Scientist: The target is a bacterial DUF1499 domain-containing protein, possibly just one domain of it: MGLFSGSRPEGIGSRDGRLAPCKRTPNCVSSQADADKDAGHYVAPIRIEGRARDVWMALRSVLRSMPRVRLVTEGENYLHAECASRIMGFVDDAEFLLDEKARVIHVRSASRLGKSDFGVNRARAESIRSRLAAMTR

The starting binder is a nanobody, numbered sequentially rather than by an antibody scheme: EVQLVESGGGLVQPGGSLRLSCTASGMTGEIFGIGWYRQAPGNQRELAATIARDLPPAYADSVKGRFTISRDKNTVYLQMNSLKPEDTAVYYCHLGEELSPDSLEEYWGQGTQVTVSS

In silico complex, binder last:
């Protein structure tokens, strides 16, 4: 079978202002991971500069412009995109949660299968941060 | 058979520098990604720095600005500057070999110890 065989994980989504925690494997990054005790999974959240809703809409535009990325859930404060890797059959889930009061967009990017991701999820989060920064100035 | 040969570890004082190297050989496919993961005693193995094809280098937040990863063909280097006691760990070379568009094999080195003691 040439496709990434994992089905959509059950933990996808937001609950009480939180995205799902990362599993123990090093194929997930989350801005809600404990930066001190779980540094391997930690990635900084996207800081909001300017109007939060403008940055949120820019994020949608960035995701729509990225190759092999498909938005599957678009909520008021939540986005979920499936990201197909260049290796067929691998799918990563990128999730974004807007926290207007804290002036951040929380990020989680995780592979469905495997144990390591070769840094792909972290690189994706940083690429999106950089593209957003370019759009907002 | 794929082999990963690591070198460059050791003992240094805080603020010091080390350069790790890892040479991959025996591949029949393309290198999809190569880099370094680290594991301190009692902790999970975590990404330190990696280069994946078609992506910019990725660094753990805890090492950004201090570590620089680079690659020359089948050899990956990790330049580690401004070392802190928190960087003490076994550093493992990690390779992803793409054998076909839908087949990837992972390989780990035996690890090299980096110790930063005050």
């Amino acid at each position: 079978m040439g496709l990434f065989s994992g089905s959509r994980p059950e933990g996808i989504g937001s609950r009480d202002g939180r995205l799902a925690p990362c599993k123990r494997t090093p194929n997930c990054v989350s801005s809600q991971a404990d930066a001190d005790k779980d540094a391997g999974h930690y990635v900084a959240p996207i800081r909001i500069e300017g109007r939060a809703r403008d940055v949120w809409m820019a994020l949608r535009s960035v995701l729509r412009s990225m190759p092999r990325v498909r938005l599957v859930t678009e909520g008021e404060n939540y986005l979920h995109a499936e990201c197909a890797s260049r290796i067929m059959g691998f799918v990563d889930d990128a999730e974004f949660l807007l926290d207007e009061k804290a002036r951040v967009i929380h990020v989680r990017s995780a592979s469905r299968l495997g144990k390591s991701d070769f840094g792909v999820n972290r690189a994706r989060a940083e690429s999106i941060r950089s593209r957003l920064a370019a759009m907002t100035r | 058979e794929v082999q990963l040969v690591e070198s460059g570890g050791g003992l240094v004082q805080p603020g010091g520098s080390l350069r790790l190297s890892c040479t991959a050989s025996g591949m029949t496919g393309e290198i999809f990604g190569i880099g370094w993961y680290r594991q301190a005693p009692g902790n999970q193995r975590e990404l330190a720095a990696t280069i994946a094809r078609d992506l910019p280098p990725a660094y753990a937040d805890s090492v950004k600005g201090r570590f620089t990863i680079s690659r020359d063909k089948n050899t990956v280097y990790l330049q580690m500057n401004s070392l802190k006691p928190e960087d003490t760990a076994v550093y493992y070379c990690h390779l992803g070999e793409e054998l076909s568009p839908d087949s990837l094999e992972e390989y780990w080195g035996q690890g090299t110890q980096v110790t930063v003691s005050s």

Where is the site?

Colleague: It spans target loops bearing R68, I87, F90 and F118, and a helical stretch from V120 to S127. All structures and outcomes here are computed, with no measurements behind them.

Scientist: If G33A in the binder's CDR1 is the only swap, does binding stay the same?

Colleague: The start has no reliable pose, so G33's contacts are unknown. Predicted binding increases, making this mutant the working design. A33 rests against target F118, where its methyl probably fills a small gap.

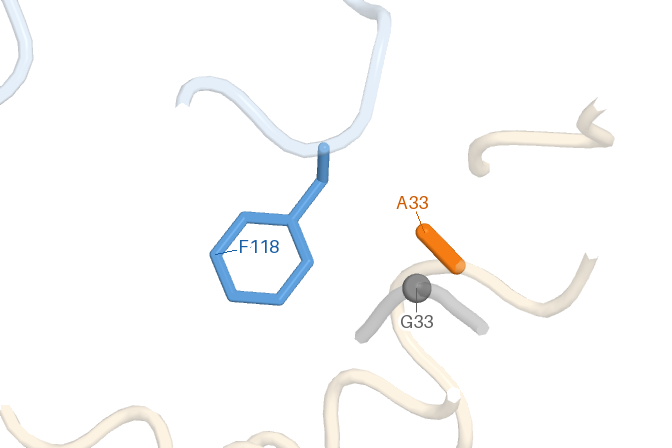
G33A beside target F118, with the old residue gray, the new one orange and the target blue. These views use one predicted model apiece and draw its polar contacts as dashes; the text goes by what most predictions agree on, which may be fewer bonds.

Scientist: How do R53W in CDR2 and E98W and D102Q in CDR3 affect it?

Colleague: R53 sits near the similarly positive target R86, E98 contacts target I87, and D102 grazes target I87 and M88. The mutant probably underperforms. It has no dependable pose, perhaps because two tryptophans crowd the loops.

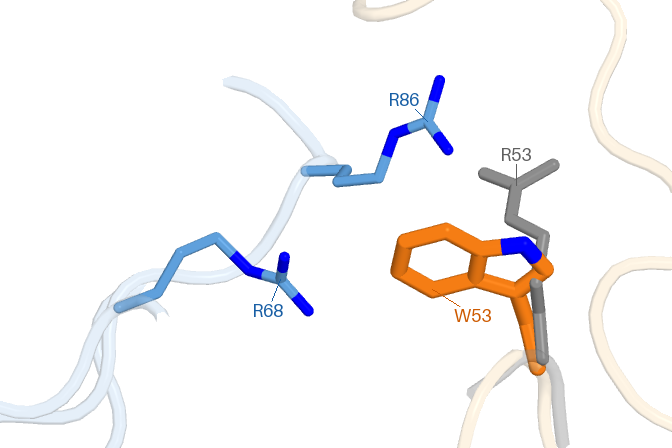
R53W with target R68 and R86.

Scientist: Would I34V with L104W mature affinity?

Colleague: I34 in CDR1 makes no steady contact, while L104 in CDR3 meets target I87, F90 and F118. Predicted affinity improves, and both swaps are kept. V34 stays uninvolved, and W104 covers target M88, F90 and F118. Binder T50 gains a hydrogen bond to the target's F118 backbone and D54 a salt bridge to target R68, though F32 leaves target V120. The broad indole plausibly suits this greasy patch, but neither swap is tested alone.

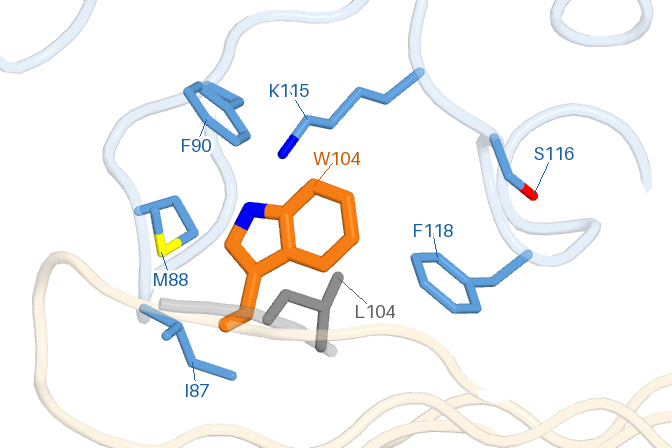
L104W among target I87, M88, F90 and F118.

Scientist: Does binding hold level with H94V and W104Y?

Colleague: H94 in CDR3 shares target F118 with W104. Predicted binding falls sharply. V94 retains that contact, but Y104 moves to target M88 and G89. The pose shifts, engaging binder Y37 and breaking the bonds from T50 and D54. The smaller side chains may seat the aromatic patch poorly.

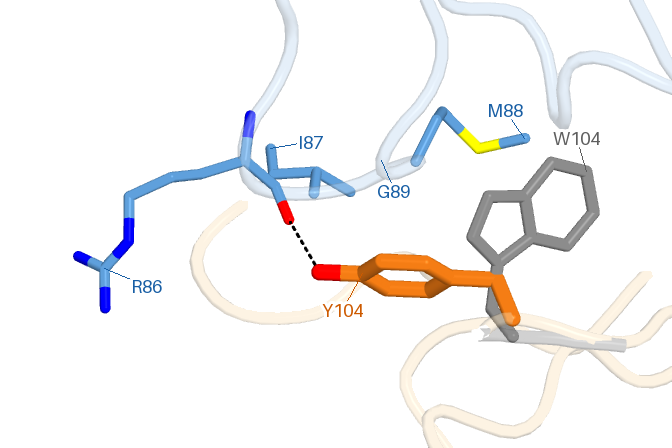
W104Y near target M88 and G89, with the old binder laid onto the new pose.

Scientist: Evaluate L55M, P101F and E106M together.

Colleague: L55 in CDR2 lies against target V120 and A123. In CDR3, P101 brushes target I87 and M88, and E106 contacts target F118. The mutant probably underperforms badly, with no credible pose to show which swap is responsible.

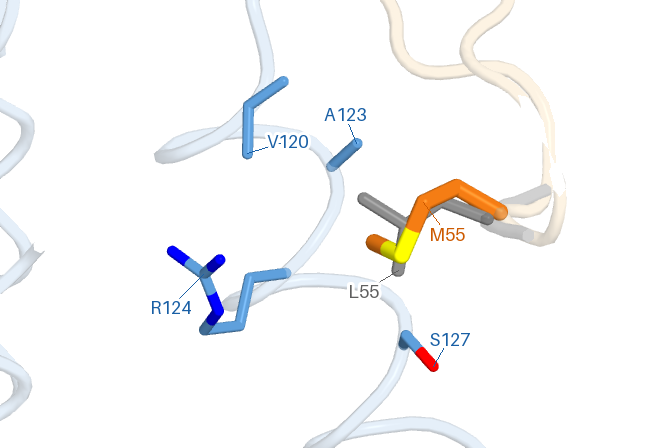
L55M laid onto the earlier pose, near target V120, A123, R124 and S127.

Scientist: Are D54S, G96S and S103A affinity-maturing?

Colleague: D54 in CDR2 pairs with target R68. In CDR3, G96 skims target F118 and S103 has no steady partner. Predicted affinity erodes severely, and the pose becomes uncertain. Losing the salt bridge may contribute.

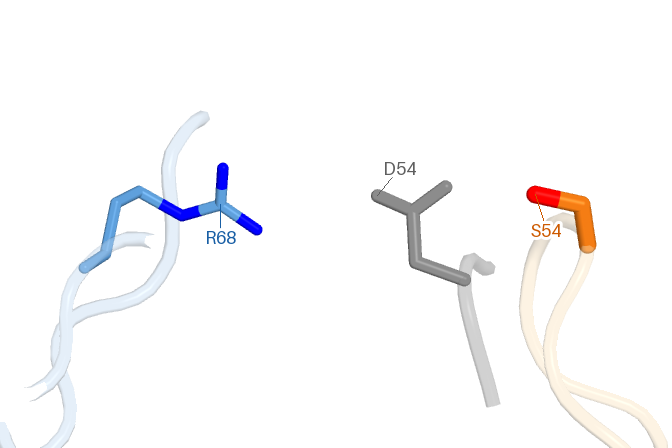
D54S laid onto the earlier pose, beside target R68.

Scientist: If E106L is the only difference, is binding unchanged?

Colleague: E106 leans on target F118. Binding is expected to drop steeply, and no reliable pose remains. Leucine might seem suited to an aromatic neighbor, but glutamate's charge or polarity may help support CDR3.

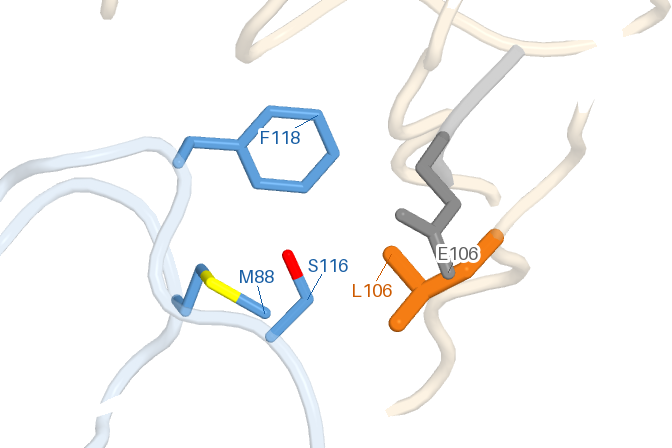
E106L with target M88, S116 and F118.

Scientist: How does D54E compare with the working design?

Colleague: D54 bridges to target R68. The mutant probably matches the working design and isn't kept. The longer glutamate reaches both target R68 and R86, but its flexibility and the cost of shedding water may cancel the gain.

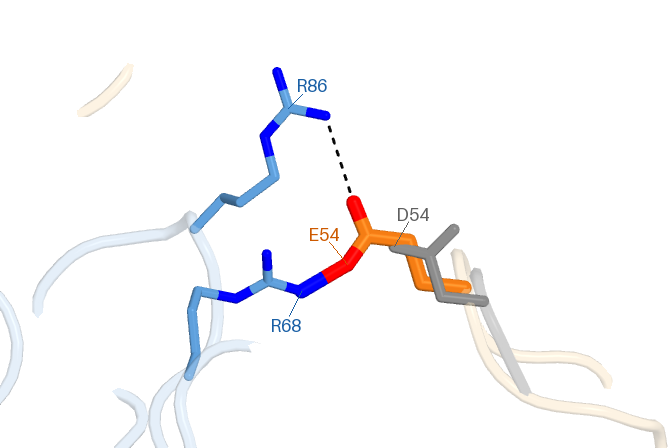
D54E with target R68 and R86.

Scientist: Would F32T, G96L and D102G mature affinity?

Colleague: F32 in CDR1 presses against target I87 and F118, while G96 and D102 lightly touch target F118 and M88, respectively. Modelled affinity erodes heavily, leaving no trustworthy pose. Removing the ring or crowding position 96 could each be costly.

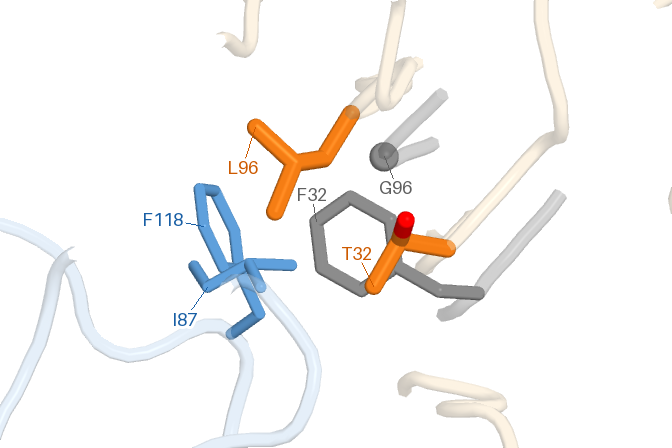
F32T and G96L near target I87 and F118.

Scientist: Does S103G alone leave binding the same?

Colleague: S103 has no lasting target contact. Predicted binding decreases. Glycine has none either, so contacts don't explain the loss.

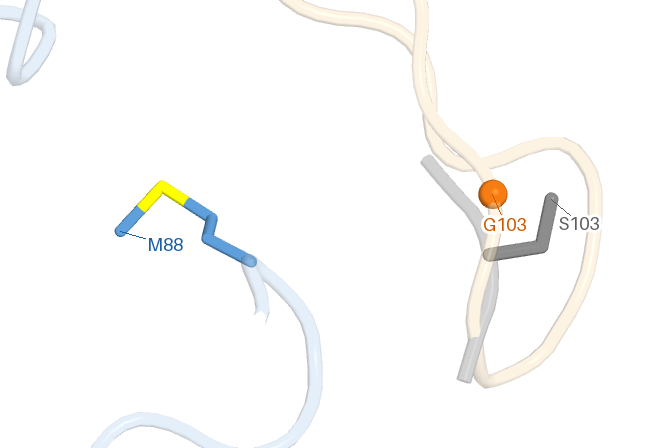
S103G near target M88.

Scientist: Assess A58G with S103W.

Colleague: A58 in CDR2 sits against target R122 and A123, and S103 is unpartnered. This probably falls far below the working design. The pose is unresolved, perhaps through lost helix packing or added bulk in CDR3.

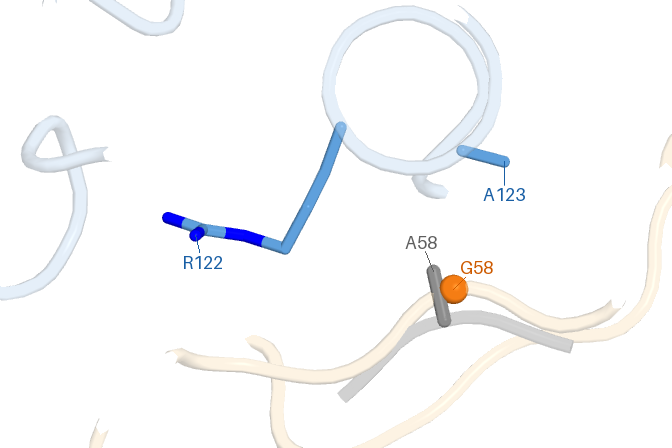
A58G beside target R122 and A123.

Scientist: Do S103M and E106F count as affinity maturation?

Colleague: Of the old residues, only E106 steadily touches the target, at F118. Computed affinity declines steeply, with no convincing pose. That fits position 106 disfavoring hydrophobic replacements, though S103M may contribute.

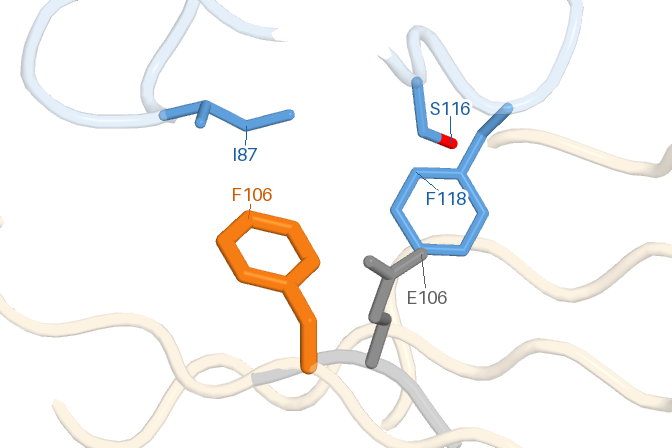
E106F with target I87, S116 and F118.

Scientist: With L55V, H94Q and G96R, would binding stay put?

Colleague: L55 meets target V120 and A123, while H94 contacts target F118 and G96 just reaches it. Predicted binding is far weaker, and the placement is uncertain. Arginine may not fit where glycine sits, but the other swaps also alter contact residues.

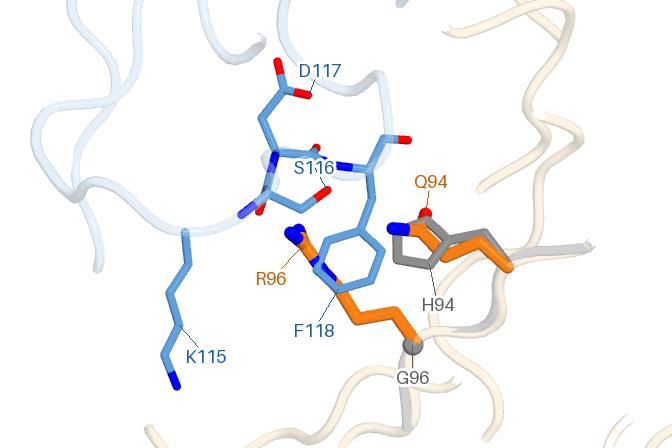
G96R and H94Q laid onto the earlier pose, near target K115, S116, D117 and F118.

Scientist: Evaluate E30D, R53H and D54E.

Colleague: E30 in CDR1 lacks steady contacts, R53 now grazes target I87, and D54 pairs with target R68. The mutant probably outperforms the working design and replaces it. D30 remains unengaged, H53 nestles against target S85, F90 and V120, and E54 bridges target R68 and R86. Binder A52 gains target F118 and L55 gains target R124, while P56 loses target S127. Since D54E alone is neutral, histidine's compact ring is a plausible contributor, though not isolated here.

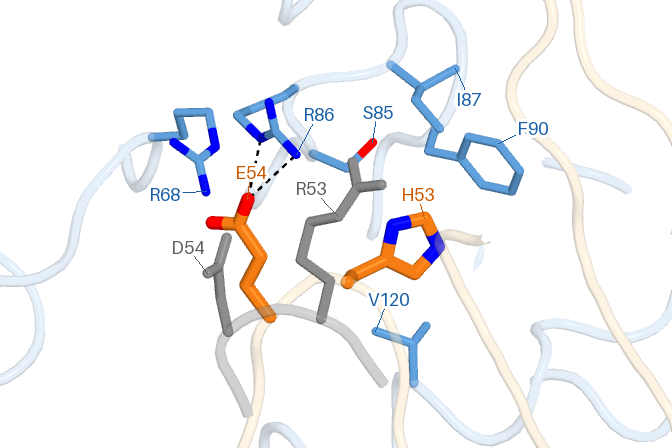
R53H and D54E among target R68, S85, R86, F90 and V120.

Scientist: Is A52N in CDR2 an affinity-maturing swap?

Colleague: A52 tucks against target F118. Predicted affinity erodes. N52 only brushes target V120 and A123, binder F32 and H53 both lose target F90, and H53 also loses target S85. Binder K64 nears the similarly charged target R129. A larger, polar residue seems to disturb the close fit.

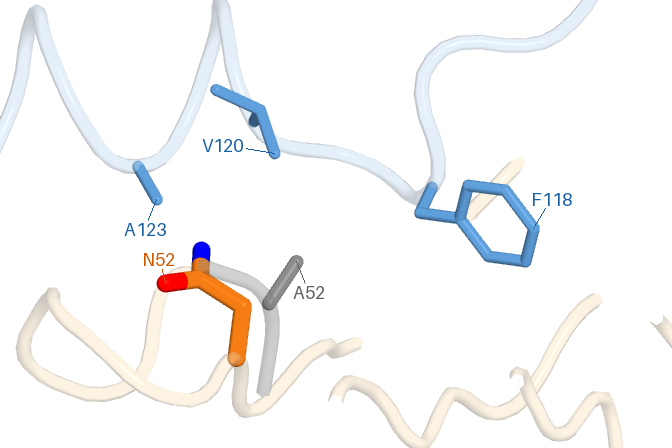
A52N with target F118, V120 and A123.

Scientist: If only H53S changes, does binding remain the same?

Colleague: H53 contacts target S85, F90 and V120. Binding is expected to decrease. Serine just grazes target V120, suggesting it is too short to fill the ring's place.

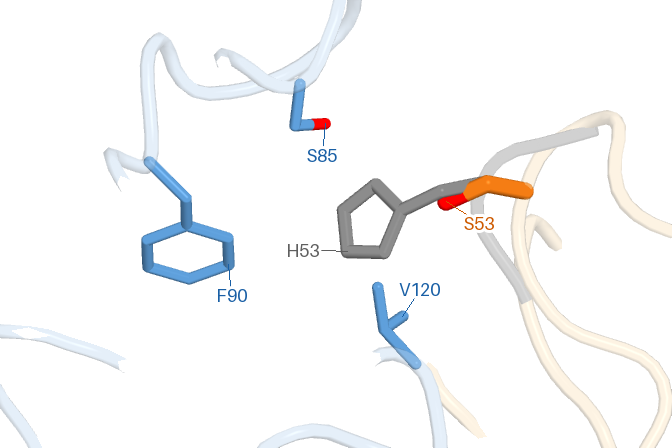
H53S with target S85, F90 and V120.

Scientist: How do F32G and D102N fare?

Colleague: F32 spans target I87, F90 and F118, and D102 skims target M88. The mutant probably does far worse. G32 scarcely reaches target I87, and N102 has no steady contact. Binder A52 loses target F118 and H53 loses target S85 and F90, although L47, L55 and P56 gain contacts on or beside the target helix. The missing phenyl ring likely matters most, but it is never removed alone.

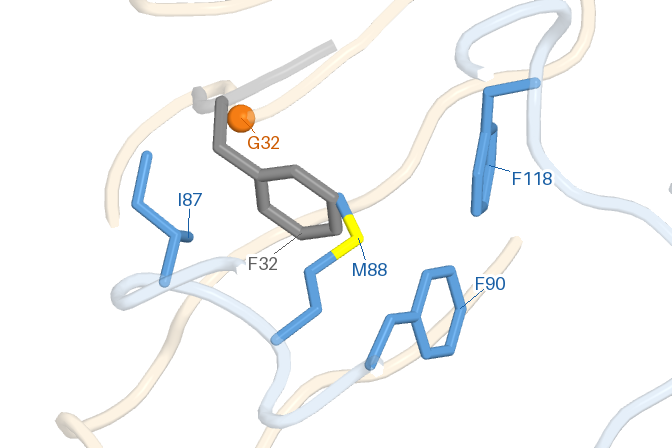
F32G among target I87, M88, F90 and F118.

Scientist: Would L55I with W104R mature affinity?

Colleague: L55 now rests on target A123 and R124, and W104 on target F90 and F118. Predicted affinity erodes greatly, with no reliable pose. A charge in that hydrophobic patch is a likely cause, though isoleucine's branching could also matter.

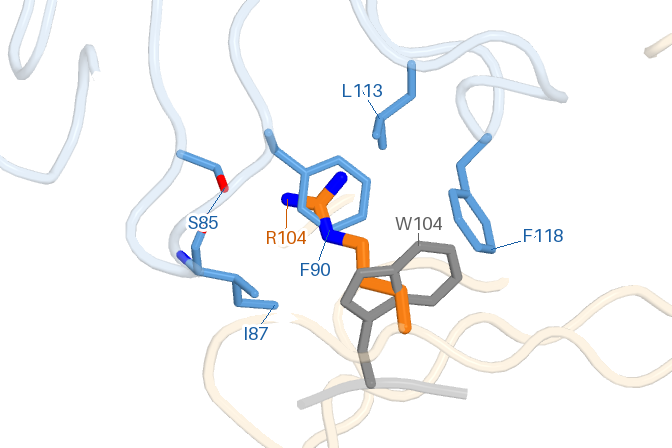
W104R laid onto the earlier pose, near target I87, F90 and F118.

Scientist: Which design is best overall?

Colleague: The one carrying E30D, G33A, I34V, R53H, D54E and L104W. It is predicted to bind far better than the start, with moderate confidence in its interface: EVQLVESGGGLVQPGGSLRLSCTASGMTGDIFAVGWYRQAPGNQRELAATIAHELPPAYADSVKGRFTISRDKNTVYLQMNSLKPEDTAVYYCHLGEELSPDSWEEYWGQGTQVTVSS

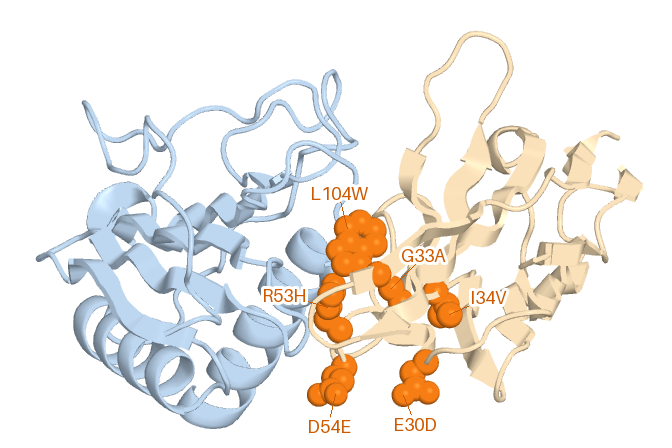
The final complex, with the target pale blue, the binder pale orange and side chains that differ from the start as orange spheres.

Scientist: What does this target want from a binder?

Colleague: The predictions favor surrounding target F118 and its hydrophobic neighbors with the binder's rings, F32, H94 and W104, alongside small alanines at 33 and 52 and a hydrogen bond from T50 to the target backbone. They also favor histidine at binder position 53, an acid at 54 facing target R68, and nonpolar L55 and A58 against the helix.

They disfavor hydrophobic replacements for binder E106, asparagine at 52, serine at 53 and glycine at 103. Mutants that shrink F32, enlarge G96 or replace W104 also fare badly, though those swaps always come with others.